# An antibody Fv against an ArnR1-like winged-helix protein

The target is an ArnR1-like winged helix-turn-helix domain-containing protein from Candidatus Marsarchaeota group 2, possibly represented here by a single domain.

Target sequence: MSVKKKRTKLDLYATILEVVRRFDGGARVTKISYGVGMPVDRLRVFLKELEQFGFLVRTTGESRETLYRVTSRGQRYLKTYWQLVGLLEPIDIHD

Starting Fv: VH: QVQLVQSGGGLVQPGGSLRVSCAASGFTFSDYNMDWVRQAPGKGFEWVGRSKNKADNYTTEYAASVRGRFTISRHTSEDLLYLELNTVKTEDTAVYFCARDPDGVDEASDWWGGLDIWGQGTMVTVSS VL: DIQMTQSPSSVSASVGDRVIITCRASQGIHYFLAWYQQKPGRAPRLLIYDATRLKSGVPSRFSGRGSGTEFTLTINSLQPEDFATYYCQQNLNTPYTFGGGTKVEIK

Predicted complex (target, then binder):
Amino acid sequence: MSVKKKRTKLDLYATILEVVRRFDGGARVTKISYGVGMPVDRLRVFLKELEQFGFLVRTTGESRETLYRVTSRGQRYLKTYWQLVGLLEPIDIHD
Amino acid sequence: QVQLVQSGGGLVQPGGSLRVSCAASGFTFSDYNMDWVRQAPGKGFEWVGRSKNKADNYTTEYAASVRGRFTISRHTSEDLLYLELNTVKTEDTAVYFCARDPDGVDEASDWWGGLDIWGQGTMVTVSS
Amino acid sequence: DIQMTQSPSSVSASVGDRVIITCRASQGIHYFLAWYQQKPGRAPRLLIYDATRLKSGVPSRFSGRGSGTEFTLTINSLQPEDFATYYCQQNLNTPYTFGGGTKVEIK
């Protein structure tokens, strides 16, 4: 039976995308692993899912390394994600 | 190269109507959200509304202060953005700017926020 | 609507000074904040987007910091051409509201 956690896959997707976007020109998997705090083998599962959703693409760096970049569709996910988070914040109730 | 050139505007009486135009060049107009922002004399900025891009079927959004009175539209084959001001009030007196919003555009994926290209502004004066 | 509060409303500074402008959002906007420069009679110029990212062609003496609700624009070593009014804008939720502006005056 899976553990019920407050942090969903949707939260993890957002975290990964935000780490990737820090890197102009793209991010190496080891940089993403460090930034997210997740072992590379586990991270690759999520990277594949994000590619399947069209939120990430792979490119080849100048030294022939594999780099990940956030797509416009991934950027739309991030904006939507933070809009949702904003709706969950308590409203000020003042007189 | 990339530019927005505005035209129209001028003096209008309260309750009247006019149109401000914005001509785009040097970029793929249909890919971008396009915003209208106004600045009253000596004041800060107020976001007026936007036309979303082709992927979002050019749907529009408006600030509450102008909803129902102003209309944003595009002439897509001519790369023109319009703002039609109807039933104008004296508080609509401002310089009206059109601006390009690269949010959600693949070509502009390195720019995910902010209004990166602005028109020169068009003065609209609402006065008896 | 998200309200943006900007301070100070004006500042007088000398060439070479460090100027810090603060912007506060009424609710969390994460990094969805832009900074603009406007000179009299001109359209605004985008300086900073996503709170911290410098637009291409903007001098490196400009920098942005912050996330959530508190943001700063810093001008290191103020230059004569930096005399202008500066505005923040949130672009998380429509209406994309602006701060009230900060006029930077030389001397």

The site is largely helical, comprising E18, R21 and the stretch from S72 to Q83, with strand residue V70 nearby. Binder residues carry H: (heavy) or L: (light), target residues have no prefix, and numbering is sequential along each chain. All structures and binding outcomes here are computational predictions, not assay results.

## 1. H:D103S, L:G28I and L:L92T

In the starting design, H:D103 forms a salt bridge with K79, and L:G28 grazes E89. L:L92 rests against W82 and Q83, hydrogen-bonding to Q83 through its backbone. The mutant is expected to be a much weaker binder and is dropped. It cannot be placed reliably on the target. Losing the charge that pairs with K79 may matter, but the substitutions cannot be judged separately.

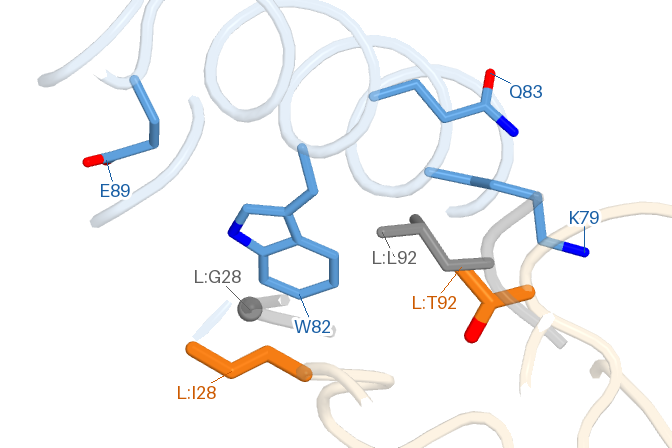
L:L92T and L:G28I near K79, W82, Q83 and E89, with old side chains gray, new ones orange and target residues blue. Dashes in these pictures mark polar contacts in a single prediction; only those that persist from model to model count as bonds in the text.

## 2. H:D106Q

H:D106, in CDR-H3, lies against S72 and hydrogen-bonds to its backbone. With glutamine here, the Fv is expected to bind about as well, and the starting design stays. H:Q106 only brushes S72, suggesting that the original contact contributes little.

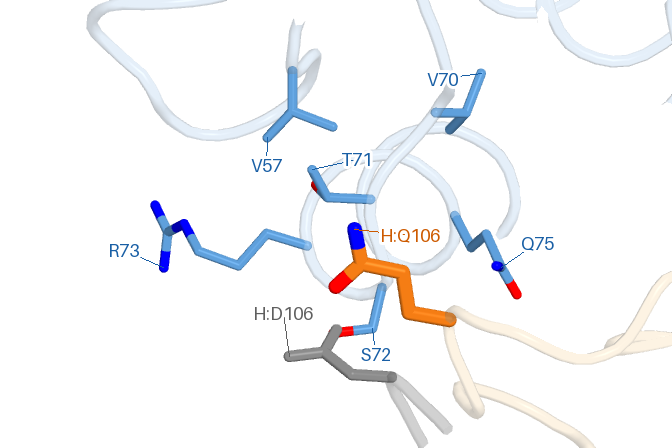
H:D106Q beside V70, T71, S72, R73 and Q75.

## 3. H:W112F

This CDR-H3 tryptophan covers R21, V70 and Q75. Predicted binding is essentially unchanged, and the substitution is not kept. Phenylalanine makes no lasting contact, but neighboring H:W111 settles against Q75 and may compensate.

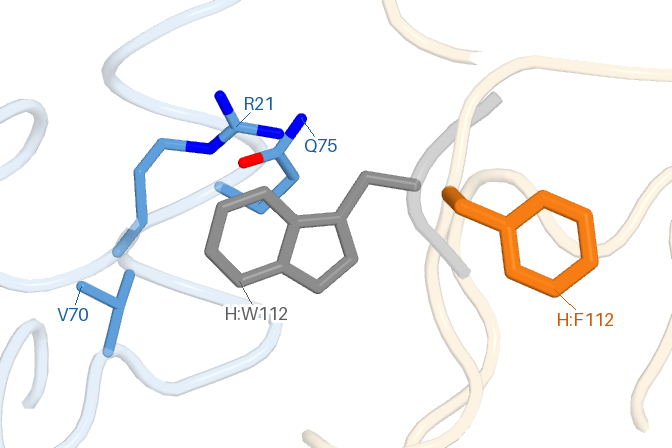
H:W112F with R21, V70 and Q75.

## 4. H:S109V

H:S109, in the same loop, just reaches V70. The mutant is expected to be neither a stronger nor a weaker binder and is set aside. Valine merely skims R69, so it probably buries little extra surface.

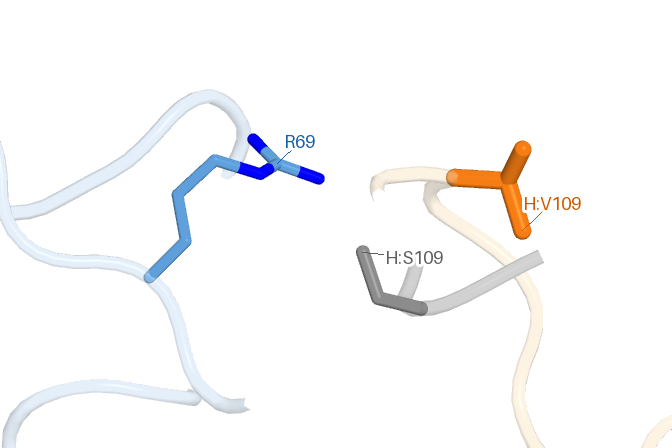
H:S109V near R69, with the old binder superimposed on the new pose.

## 5. L:L92G

This substitution removes the CDR-L3 side chain that lies against W82 and Q83. The result is expected to be a weaker binder, so leucine stays. The backbone hydrogen bond to Q83 survives, but the Fv shifts: L:H30 loses its hydrogen bonds to E18 and W82, and H:W112 leaves V70. Leucine's nonpolar bulk probably steadies the surrounding interface.

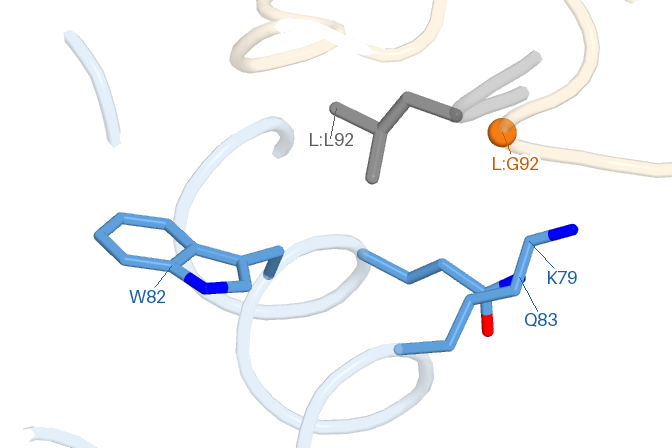
L:L92G with K79, W82 and Q83.

## 6. H:G113P, L:Y31F and L:R53G

H:G113 has no stable target contact, while L:Y31 leans on E18 and R21. L:R53 forms a salt bridge with D24 and hydrogen-bonds to the backbone of R21, close to that residue's like charge. Expected binding stays about level, and none of these substitutions is retained.

L:F31 still meets R21, but the proline and new glycine make no persistent contact. In a shifted pose, H:W112 trades V70 for K79, and the L:G28 backbone bonds to E89. Gains and losses may cancel.

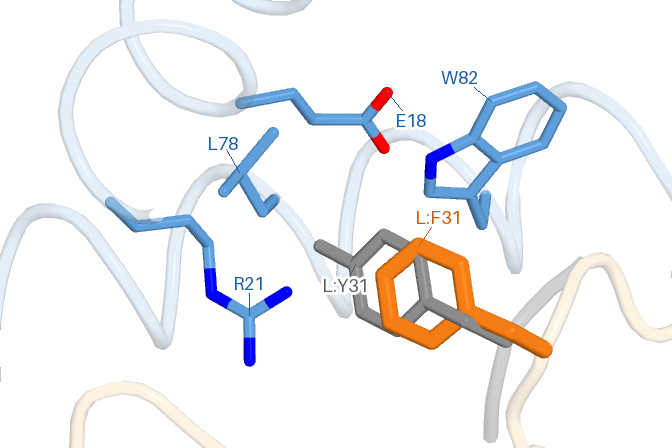
L:Y31F among E18, R21, L78 and W82.

## 7. L:Y31A, L:R53G and L:N91S

The tyrosine against E18 and R21 and the arginine reaching R21 and D24 change again, together with L:N91, whose backbone hydrogen-bonds to K79. This combination is expected to be a weaker binder and is discarded.

Serine preserves the backbone bond, but alanine and glycine do not engage the target. The pose moves, costing H:W112 its V70 contact and L:H30 its bond to W82. Stripping both side chains from R21 may be responsible, although no substitution is isolated.

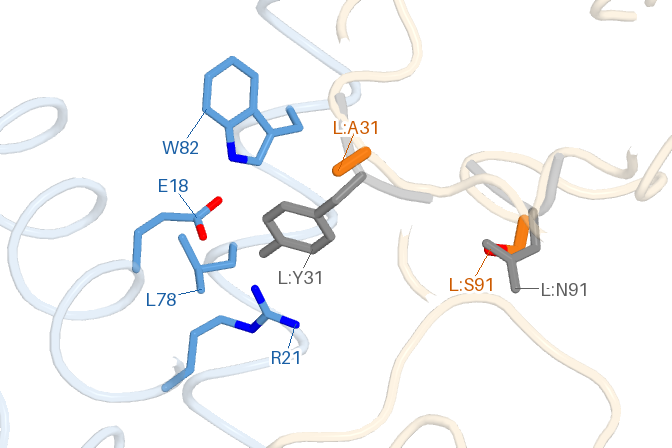
L:Y31A and L:N91S, shown with E18, R21, L78 and W82.

## 8. L:Y31T

Here only the CDR-L1 tyrosine against E18 and R21 changes. The mutant is expected to be a stronger binder and becomes the best design so far. Threonine hydrogen-bonds to R21, and as the Fv repositions, H:W111 meets Q75 while H:W112 leaves V70. A short hydroxyl-bearing side chain seems to suit R21, offering a polar partner that phenylalanine and alanine side chains cannot.

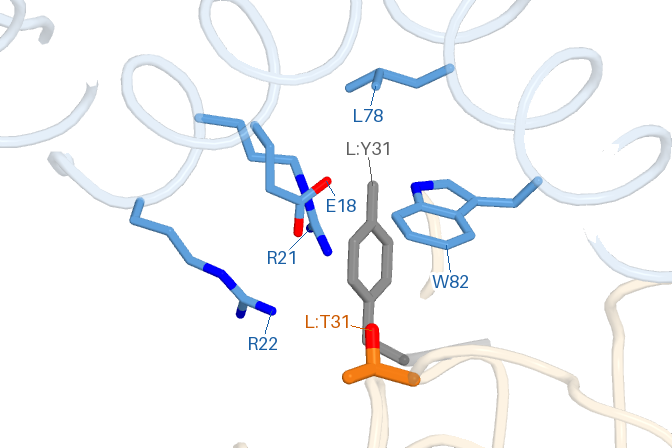
L:Y31T with E18, R21, R22, L78 and W82.

## 9. L:R53I, L:N91K and L:Y96R

In the L:Y31T design, L:R53 sits near the like-charged R21, while L:Y96 and the backbone of L:N91 hydrogen-bond to K79. A much weaker binder is expected, and the mutant is abandoned. No dependable binding geometry emerges. Added positive charges could repel K79, though their effect cannot be separated from that of L:R53I.

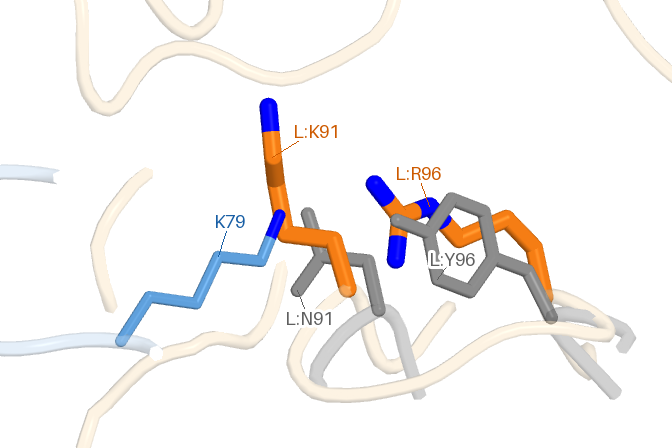
L:Y96R and L:N91K around K79.

## 10. H:D56E, L:Q27I and L:H30I

H:D56 forms a salt bridge with R76, and L:Q27 lightly touches G86, L87 and E89. L:H30 hydrogen-bonds to E18 and rests on W82. This mutant is expected to be a far weaker binder and goes no further. Its placement is too uncertain to assign contacts. Isoleucine cannot replace histidine's hydrogen bonding, which is one possible cause among the three changes.

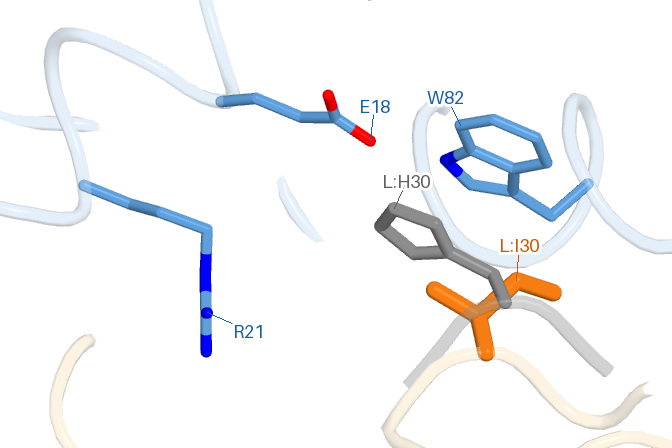
L:H30I with E18, R21 and W82.

## 11. L:F32L

L:F32, in CDR-L1, nestles against K79 and W82. The leucine version is expected to be a weaker binder, so phenylalanine remains. Leucine touches the same residues, but the pose shifts. Although H:D103 gains a hydrogen bond to Q75, H:D106 loses its hold on S72 and L:H30 its bond to E18. A flat aromatic ring probably fits the lysine chain and tryptophan better.

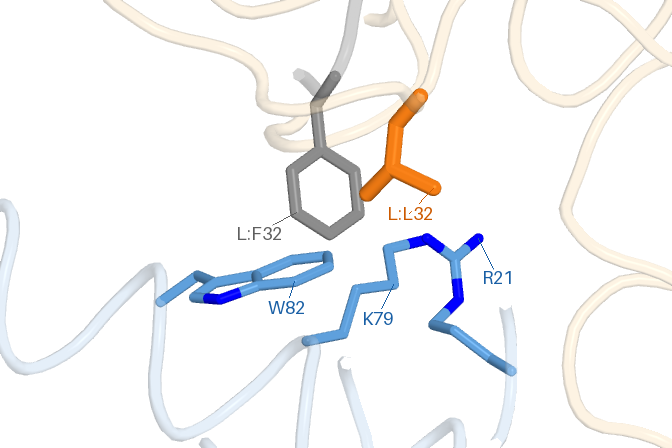
L:F32L with R21, K79 and W82.

## 12. H:S109A, L:F32L and L:Y96F

H:S109 now has no regular target contact, L:F32 meets K79 and W82, and L:Y96 hydrogen-bonds to K79. Against the best design so far, the mutant is expected to be a weaker binder and is rejected.

In an altered pose, leucine retains only W82, and L:F96, lacking the hydroxyl, releases K79. The H:A109 backbone bonds to Q75 and H:W112 reaches W82, but other contacts with S72, Q75 and E18 loosen. Since L:F32L is unfavorable alone, the other substitutions' effects remain unclear.

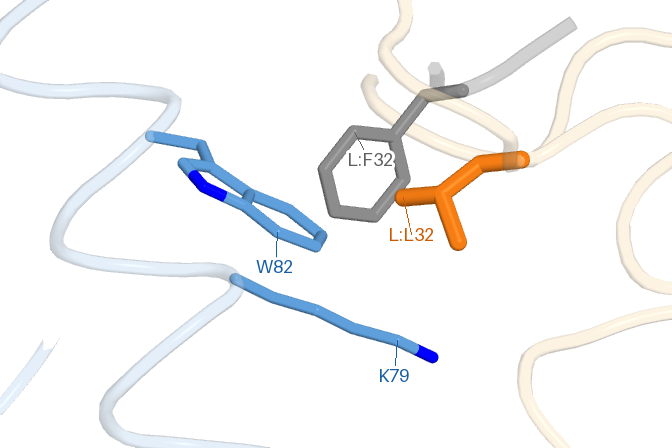
L:F32L beside K79 and W82.

## 13. H:G104F

This CDR-H3 glycine makes only glancing contact with S72 and Q75. With phenylalanine, the Fv is expected to be a stronger binder, and the substitution joins L:Y31T in the best design so far. The ring lies across Q75, R76 and K79, while its backbone hydrogen-bonds to Q75. It probably fills vacant space over the nonpolar portions of these long side chains.

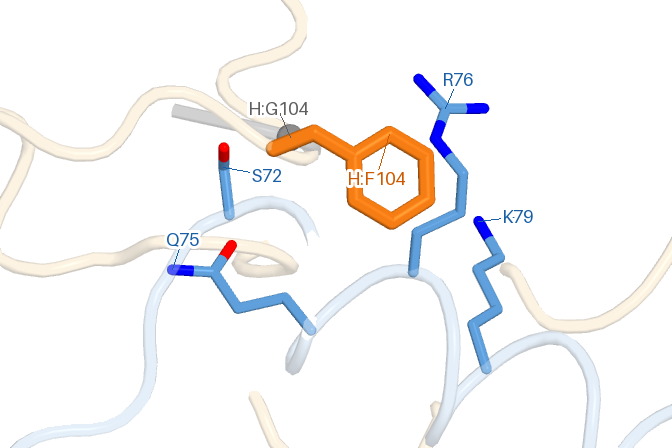
H:G104F with S72, Q75, R76 and K79.

## 14. H:D103E, H:D106Q and H:W111S

H:D103 pairs with K79, H:D106 touches and hydrogen-bonds to S72, and H:W111 now lies against R21, Q75 and L78. The mutant is expected to be a stronger binder, and all three substitutions are carried forward.

The longer glutamate keeps the salt bridge and adds packing against K79. Glutamine maintains hydrogen bonding to S72, serine bonds to Q75, and L:H30 closes against E18. A better polar fit may explain the gain, but no single substitution can be credited; H:D106Q alone was neutral in the starting design.

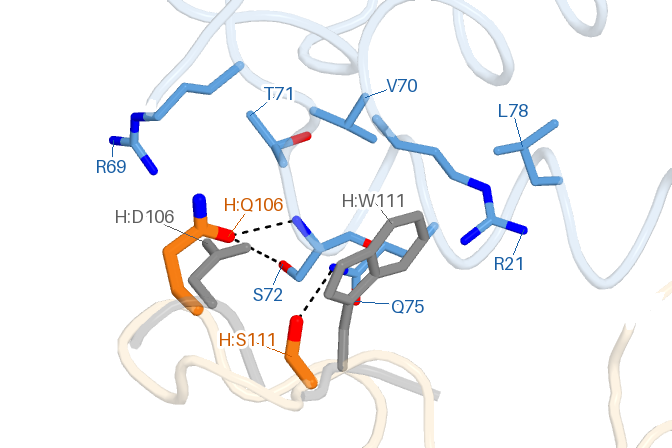
H:D106Q and H:W111S among R21, R69, V70, T71, S72, Q75 and L78.

## 15. L:F32L

The phenylalanine against K79 and W82 is replaced again, now alongside the remodeled CDR-H3. A weaker binder is expected, and the substitution is not adopted. Leucine keeps both neighbors, yet H:Q106 loses its bonds to S72 and L:G28 its backbone bond to E89. The ring may help seat the whole Fv, though local contacts do not explain these distant losses.

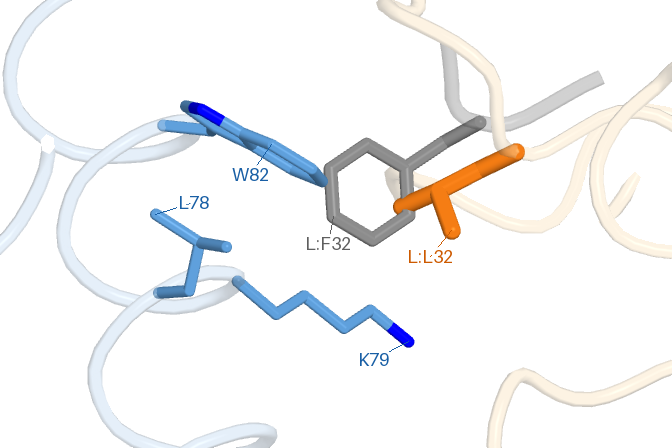
L:F32L with L78, K79 and W82.

## What the target wants from a binder

The best design overall is mutant 14, carrying H:D103E, H:G104F, H:D106Q, H:W111S and L:Y31T. It is expected to be a much stronger binder than the starting Fv, and its interface is modeled with confidence.

Final Fv: VH: QVQLVQSGGGLVQPGGSLRVSCAASGFTFSDYNMDWVRQAPGKGFEWVGRSKNKADNYTTEYAASVRGRFTISRHTSEDLLYLELNTVKTEDTAVYFCARDPEFVQEASDSWGGLDIWGQGTMVTVSS VL: DIQMTQSPSSVSASVGDRVIITCRASQGIHTFLAWYQQKPGRAPRLLIYDATRLKSGVPSRFSGRGSGTEFTLTINSLQPEDFATYYCQQNLNTPYTFGGGTKVEIK

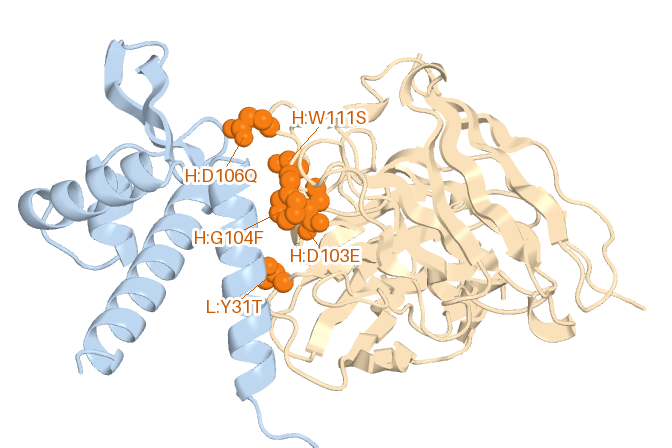
The final complex, with the target pale blue, the binder pale orange and side chains that differ from the start as orange spheres.

The predictions favor surrounding K79 with an acid at H:103, hydrogen bonds from L:Y96 and the L:N91 backbone, and aromatic rings at L:32 and H:104. W82 is best served by L:F32, L:H30 and the nonpolar bulk of L:L92. R21 suits a small hydroxyl at L:31, alongside its salt bridge with L:D50. The favored design also pairs H:D56 with R76 and offers neutral polar groups at H:106 and H:111 to S72 and Q75, while H:109 and H:112 tolerate the single changes tried.

The models argue against leucine at L:32 and glycine at L:92. Less certainly, since these changes came only in combinations, they discourage adding positive charge near K79, removing its acidic partner or replacing L:H30 with a nonpolar residue.